User: What is the target?

Model: It is the lipoyl-binding domain of the glycine cleavage system H protein from Allorhizobium ampelinum.

User: Here is the target sequence: IATVGITAHAAEQLGDLVFVELPEVGATFAKDGQAATVESVKAASDVYCPLDGEVTEINQAIVDDPSLVNSDPRGAGWFFKLK

The starting binder is this nanobody: QVQLVETGGGLVQPGGSLRLSCTASGYTFSKYQMNWVRQAPGKGLEWLSGINGAGDRAYYVDSVKGRFTISRDNAKNTLYLQMNSLQPDDTAVYFCARLTRGLLQLGEGGYWGQGTQVTVSS

Predicted structure:
Amino acid sequence: IATVGITAHAAEQLGDLVFVELPEVGATFAKDGQAATVESVKAASDVYCPLDGEVTEINQAIVDDPSLVNSDPRGAGWFFKLK
Amino acid sequence: QVQLVETGGGLVQPGGSLRLSCTASGYTFSKYQMNWVRQAPGKGLEWLSGINGAGDRAYYVDSVKGRFTISRDNAKNTLYLQMNSLQPDDTAVYFCARLTRGLLQLGEGGYWGQGTQVTVSS
């Protein structure tokens, strides 16, 4: 089981996020496949899947309130889990 | 069952100010980012501002930064937009929204109020 998110540096470089789109539970991805999207006021960026795998869980809290990604990128700001 | 109701629109002269309010019900207001979006006559939807659930981070498009201030009172389930230095180009219907789609698909989902008309004219 791997937990996917973005680094604190990436969160800082993106600036404040206003929207997060996550994959569906059960979706499968190859390594480097586009799995999620984040948007700041100025730009959208893709989040790529780091490994081949199947999504087992998503973090709905960051979809509801994207600021969690900026405030706690290594904790509550996680995106999804793979197996 | 989610309801959003905007108030505070009206007619104002250029350079004037208005404060919009949006009362939310049917969900845990403090859990969600809330947003102001406007639609000028004959134009598409324009996202203006957002505020995180806790109310301690606010976001603005450049065209309103410094003139508009978003805020929220989670105890009253109310979102606000203070609009200063209003210009004729600010004339629009203003909506309070809890978005479910990204800014490029604005209006393709989410929870919206009925809107309140703001008219800036001499």
């Amino acid at each position: 089981i791997a937990t996917v998110g973005i680094t604190a540096h990436a969160a800082e470089q993106l600036g404040d996020l206003v929207f997060v789109e996550l994959p569906e539970v059960g979706a499968t991805f190859a390594k480097d496949g586009q799995a999620a999207t984040v948007e700041s006021v100025k730009a959208a960026s893709d989040v790529y899947c780091p490994l081949d795998g199947e999504v087992t869980e998503i973090n709905q809290a960051i979809v509801d309130d994207p600021s969690l990604v900026n405030s706690d990128p290594r904790g509550a700001g996680w995106f999804f889990k793979l197996k | 069952q989610v309801q959003l109701v905007e108030t505070g629109g009206g007619l104002v002269q250029p350079g004037g100010s208005l404060r919009l309010s949006c009362t939310a019900s049917g969900y845990t207001f403090s859990k969600y980012q809330m947003n102001w979006v406007r639609q000028a006559p004959g134009k598409g939807l324009e996202w203006l501002s957002g505020i995180n659930g806790a109310g301690d981070r606010a976001y603005y498009v450049d065209s309103v930064k410094g003139r508009f201030t978003i805020s929220r009172d989670n105890a009253k389930n109310t979102l606000y937009l203070q609009m200063n230095s209003l210009q004729p180009d600010d004339t629009a219907v203003y909506f309070c929204a809890r978005l479910t789609r990204g800014l490029l698909q604005l209006g393709e989902g989410g929870y919206w109020g009925q809107g309140t008309q703001v008219t800036v004219s001499s």

Where does it sit?

Model: It covers a strand, nearby loops and a helical patch. With each chain numbered sequentially, not by an antibody scheme, binder Q33 in CDR1 spans target V18 on the strand and D64 and P66 in the helical patch. Binder Y32, N52 and G53 also meet that patch, while W47, R57, Y59 and L103 cover target D16, V18, E39 and V41. All structures and binding effects here are computed predictions, not measurements.

User: Taking the best design so far as the parent each time, what does L103P do?

Model: It is predicted to impair binding severely. In the parent, this CDR3 leucine rests against target V18 and its backbone hydrogen-bonds to target E39. The variant has no reliable pose. Proline lacks an amide hydrogen and restricts the backbone, either of which could disrupt that arrangement.

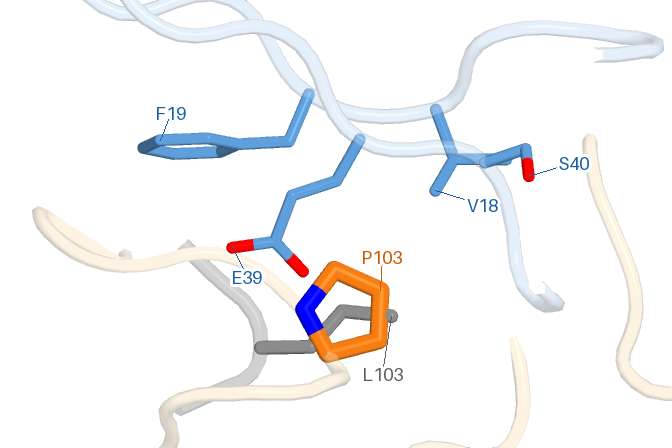
L103P near target V18 and E39, with the old side chain gray, the new one orange and target residues blue. In every panel, a dashed line is a polar contact in that particular model; only those that persist from model to model count as bonds in the text.

User: What about Y32V/N52I?

Model: This variant comes out far behind in the prediction and cannot be placed with confidence. Binder Y32 lies against target D64, and binder N52 hydrogen-bonds to target S67. Valine has less reach and isoleucine has no polar group, so either mutation could be responsible.

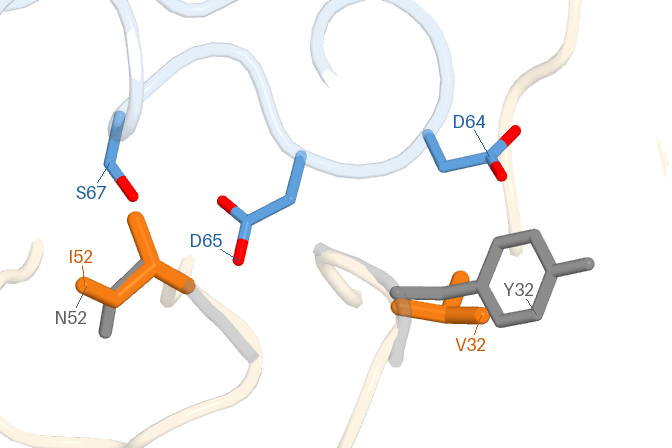
Y32V/N52I laid onto the parent's pose, beside target D64, D65 and S67.

User: And Q33A?

Model: The predicted effect is strongly negative, and no dependable pose emerges. The glutamine hydrogen-bonds to the backbone of target V18 and packs against V18 and P66. Alanine is probably too short to link the strand and the helical patch.

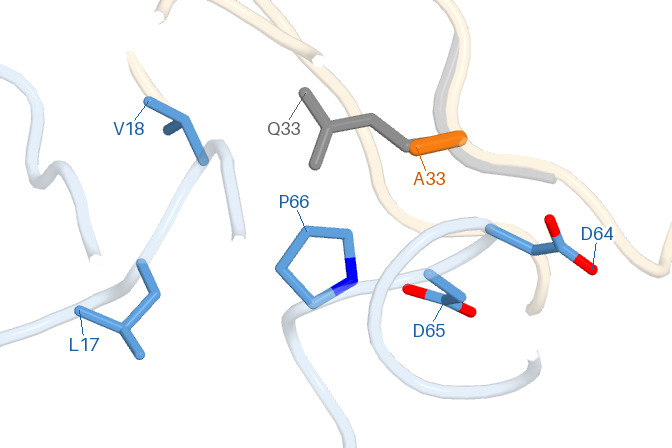
Q33A overlaid on the parent's pose, with target V18, D64 and P66.

User: How does Y32T/L99N fare?

Model: It is predicted to bind better and becomes the parent. Binder L99 in CDR3 has no steady contact, whereas asparagine hydrogen-bonds to the backbones of target V18 and V63 and packs against F19 and D64. Binder T32 only grazes target D64, and binder L103 loses its bond to target E39. The new bonds plausibly outweigh these losses, though the mutations are not separated here.

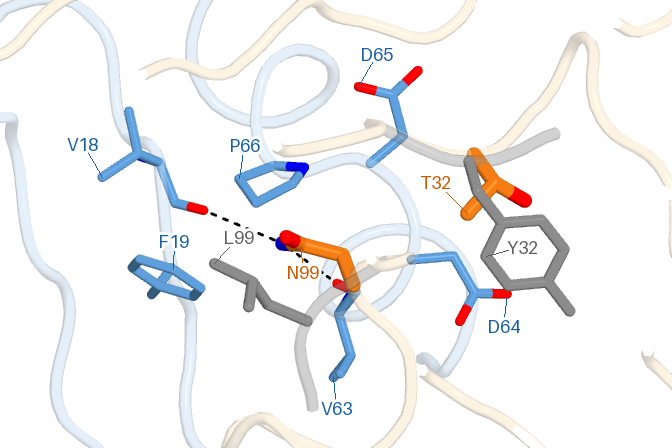
Y32T/L99N with target V18, F19, V63 and D64.

User: What does G102S do?

Model: The predicted effect is neutral, so the parent stays. The glycine brushes target F19 and V63, and serine brushes only F19, apparently gaining nothing from its hydroxyl.

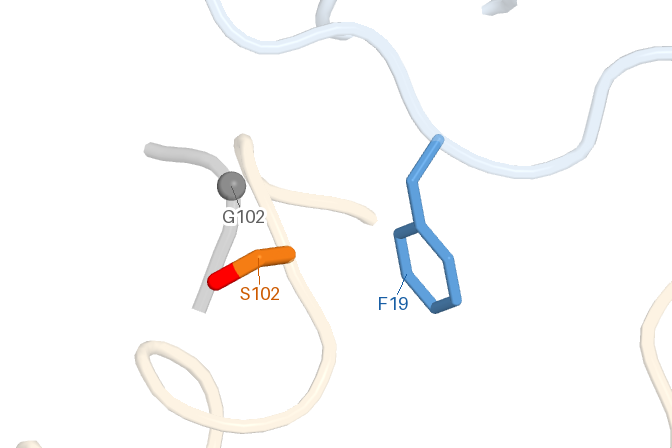
G102S beside target F19.

User: And G53K/T100N?

Model: The pair is predicted to bind far worse, with no trustworthy pose. The backbone of binder G53 hydrogen-bonds to target D65, while binder T100 hardly touches target Q60 and D64. Lysine might seem suited to this acidic patch, but it could crowd a close backbone approach. The asparagine's share is unknown.

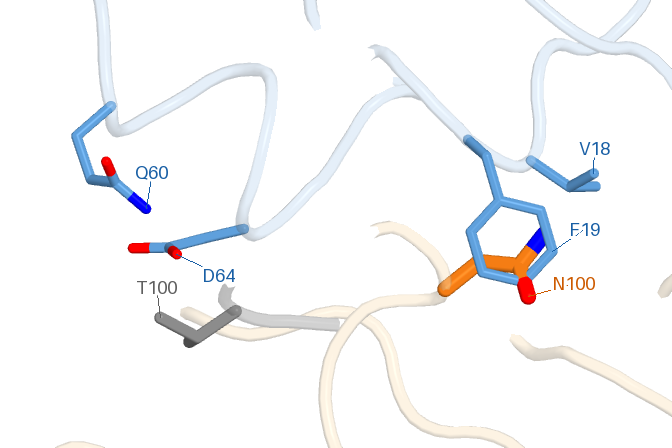
T100N laid onto the parent's pose, near target Q60 and D64.

User: What happens with Q33L/N99F?

Model: It comes out far behind in the prediction. Binder L33 keeps the backbone bond to target D64 and the packing against P66, but loses the bond to V18. Binder F99 holds none of the asparagine's contacts. Binder R98 gains a salt bridge to target D64 and binder L103 regains its bond to target E39, yet these apparently cannot replace polar side chains that pair with the target's backbone.

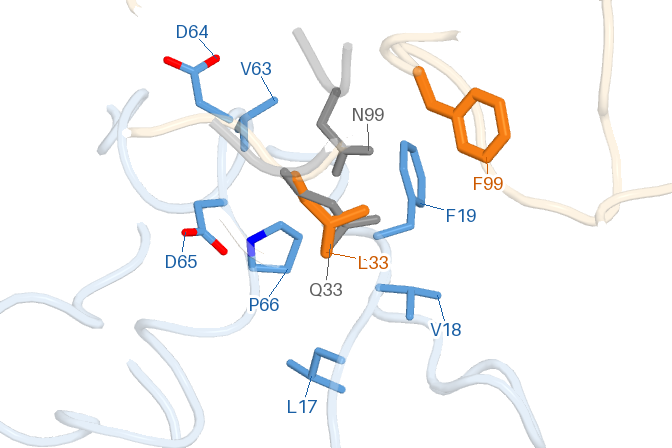
Q33L/N99F among target V18, F19, V63, D64 and P66.

User: What about K31S/L103R?

Model: The predicted effect is positive, and both mutations carry forward. Binder L103 has no steady contact in the parent, but arginine lies against target F19, forms a salt bridge with E39 and hydrogen-bonds to the backbones of S40 and V41. Binder position 31 only skims target D64 and D65 either way, so arginine is the likelier contributor, though it is not isolated.

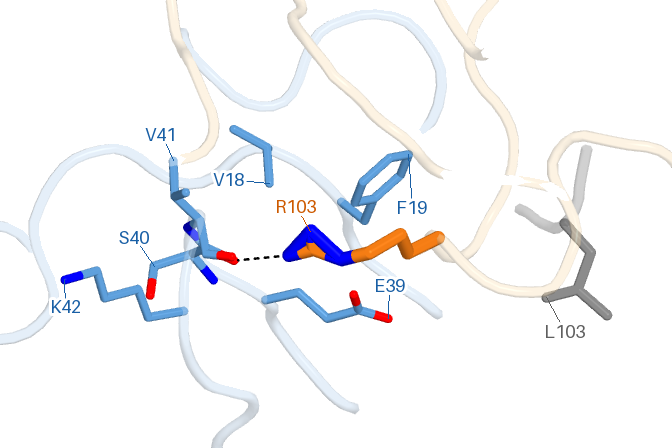
L103R with the old binder laid onto the new pose, near target F19, E39, S40 and V41.

User: How does N99L/R103F do?

Model: It is predicted to impair binding greatly. Binder L99 gives up the bonds to target V18 and V63. Binder F103 packs against target V18 and V41 and bonds to E39 through its own backbone, but loses the salt bridge and the bonds to target S40 and V41. Hydrophobic packing seems a poor trade for these polar contacts.

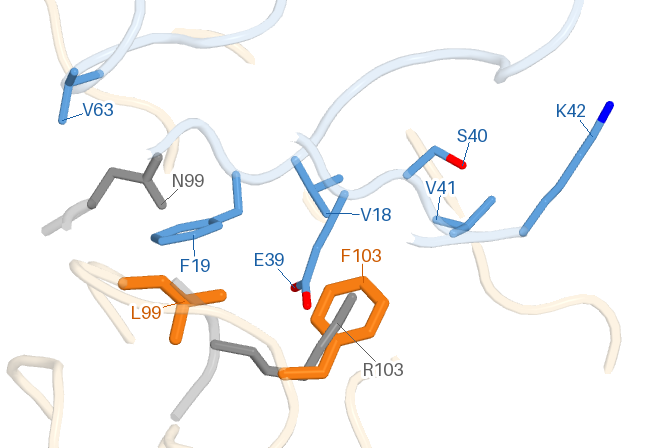
N99L/R103F with target V18, E39, V41 and V63.

User: And Y59M/L106V?

Model: This variant is predicted to bind worse. Binder position 59 keeps target D16 but trades V18 for V41, and the shorter binder V106 loses its hold on target F19. Binder R101 also loses a salt bridge to target E21, and binder R103 its bond to target V41, so the cost may be spread across the interface.

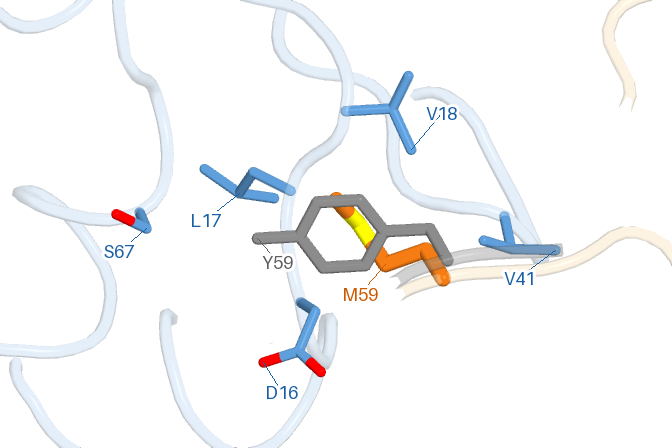
Y59M near target D16, V18 and V41.

User: What does T100V/R103L do?

Model: It comes out behind in the prediction. Leucine keeps the packing against target F19 but none of the arginine's polar contacts, and binder D62 loses a salt bridge to target K42. Binder position 100 is peripheral before and after, which points tentatively to the missing arginine.

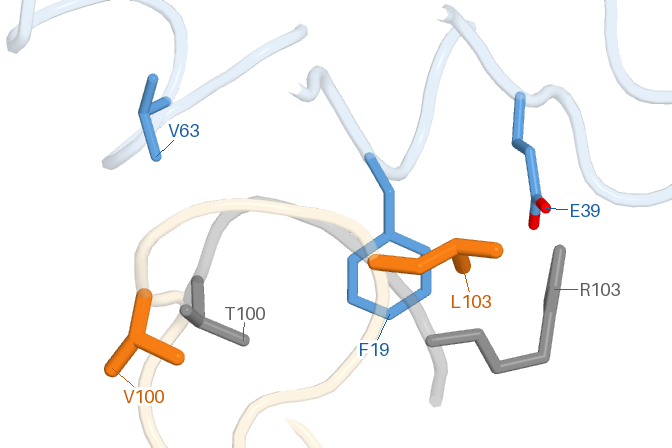
T100V/R103L with the old binder laid onto the new pose, beside target F19, E39 and V63.

User: What about Q33M?

Model: The predicted effect is large and negative. Methionine preserves the packing against target V18 and P66 and the backbone bond to D64, but not the hydrogen bond to the V18 backbone. The salt bridge from binder D62 to target K42 also disappears. Since the two side chains are similar in size, glutamine's amide appears to be what matters.

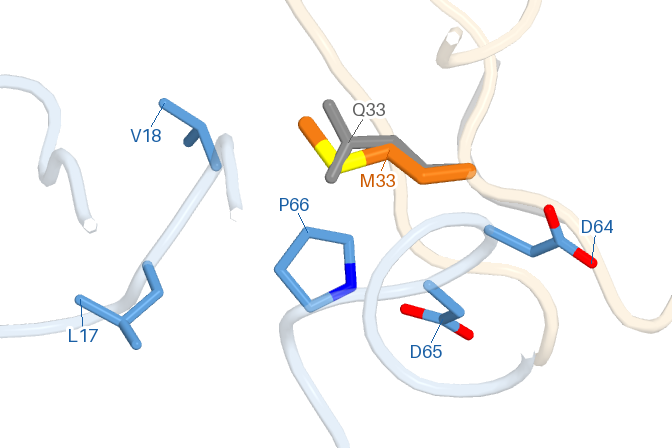
Q33M with target V18, D64 and P66.

User: And S31I/N99I?

Model: The variant is predicted to bind much worse, and its placement is uncertain. Binder S31 scarcely meets target D64 and D65, while binder N99 bonds to the backbones of target V18 and V63. An isoleucine side chain cannot do that, which is the likelier explanation, although S31I may contribute.

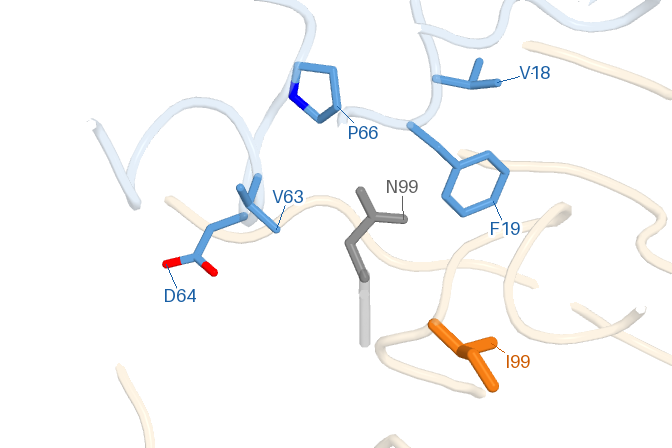
N99I overlaid on the parent's pose, near target V18, F19 and V63.

User: How does N52Y/R101I fare?

Model: It is predicted to impair binding sharply, leaving no reliable pose. In the parent, binder N52 hydrogen-bonds to target S67 and binder R101 pairs with target E21. Tyrosine may be too bulky for the first role, and isoleucine lacks the charge for the second.

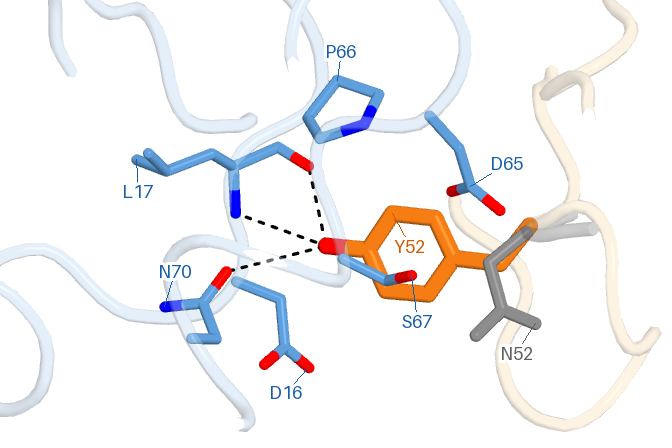
N52Y near target D65, P66 and S67.

User: What happens with Y59S/G102K?

Model: The predicted effect is negative. Serine only grazes target D16, V18 and V41, where tyrosine packs against D16 and V18, and lysine merely brushes target F19. Binder R101 switches from target E21 to E24, binder D62 loses target K42, and binder R103 loses its bond to target V41. Both the missing ring and these shifts could matter.

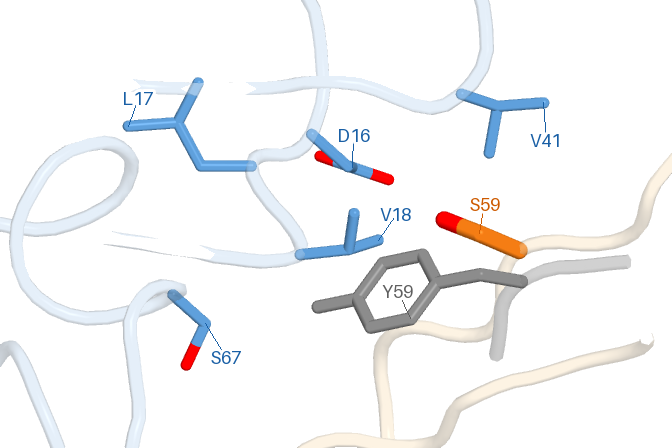
Y59S beside target D16, V18 and V41.

User: And T32Y?

Model: It is predicted to improve binding and joins the parent. Threonine hardly reaches target D64, while the restored tyrosine packs against it, probably thanks to its broad ring. This suggests that the earlier Y32T/L99N gain comes from the asparagine.

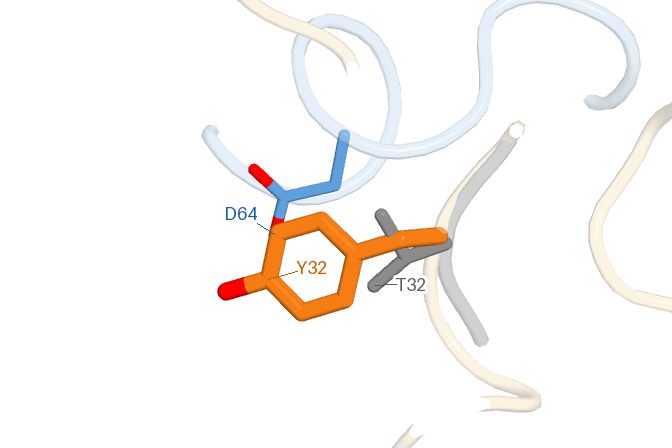
T32Y next to target D64.

User: What about N52H/Y59T?

Model: The pair comes out far behind in the prediction. Histidine still touches target S67 but hydrogen-bonds to D65 instead. Threonine packs against target V18 and V41, giving up D16. These modest contact changes do not clearly explain so large a drop.

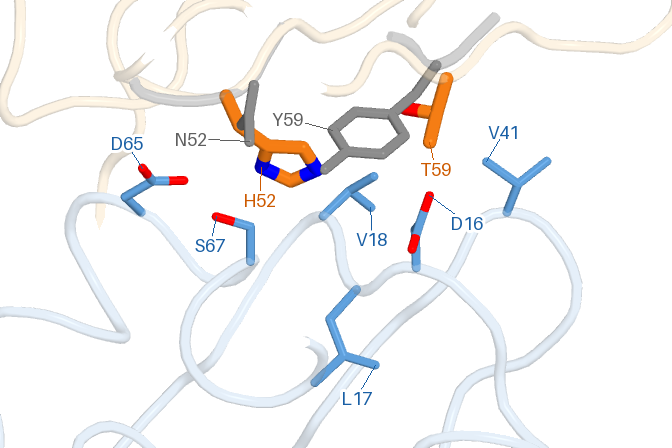
N52H/Y59T with target D16, V18, V41, D65 and S67.

User: What does R103F do?

Model: It is predicted to bind far worse, and no convincing pose is found. Phenylalanine cannot reproduce arginine's salt bridge to target E39 or its side-chain bonds to the S40 and V41 backbones. As a lone mutation, it supports the inference that this position needs more than bulk.

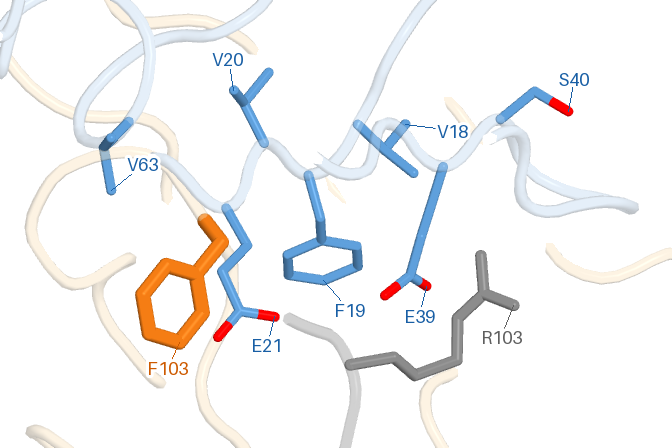
R103F laid onto the parent's pose, near target F19, E39 and S40.

User: Which design is best overall?

Model: The one carrying K31S/L99N/L103R, with Y32 restored. It is predicted to bind far better than the starting nanobody, and its interface is modeled with confidence.

Its sequence is: QVQLVETGGGLVQPGGSLRLSCTASGYTFSSYQMNWVRQAPGKGLEWLSGINGAGDRAYYVDSVKGRFTISRDNAKNTLYLQMNSLQPDDTAVYFCARNTRGRLQLGEGGYWGQGTQVTVSS

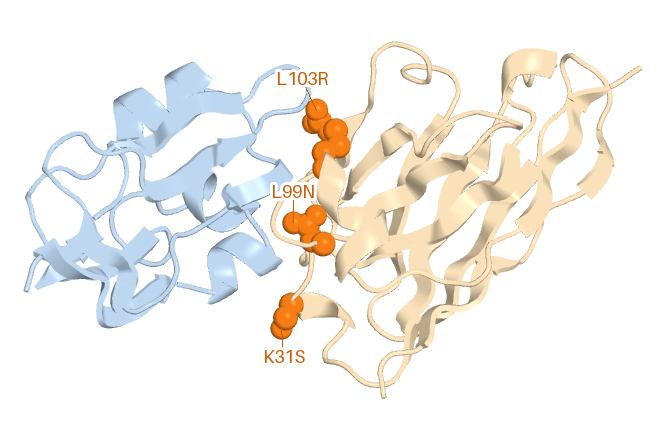
The final complex, with the target pale blue, the binder pale orange and side chains that differ from the start as orange spheres.

User: What does this target want from a binder?

Model: The predictions favor polar side chains that reach the target's exposed backbone. Binder Q33 and N99 both offer amides to target V18, and N99 also bonds to target V63. At binder position 103 they favor arginine, whose long side chain can lie along target F19 while its charged tip meets E39 and the neighboring loop backbone.

Around that core, they favor tyrosine at binder position 32 against target D64. Evidence from paired mutations, which is less certain, supports keeping binder Y59 for packing against target D16 and V18, a small polar N52 at target S67, and G53 close to target D65. The same goes for a charged binder R101 at target E21 and a hydrophobic L106 on target F19. Binder positions 31, 100 and 102 make little contact.

The predictions disfavor nonpolar replacements at binder positions 33, 99 and 103, even those of similar size, and every variant that alters N52 or Y59 comes out behind. On this surface, packing appears to pay off when the hydrogen bonds and salt bridges are kept with it.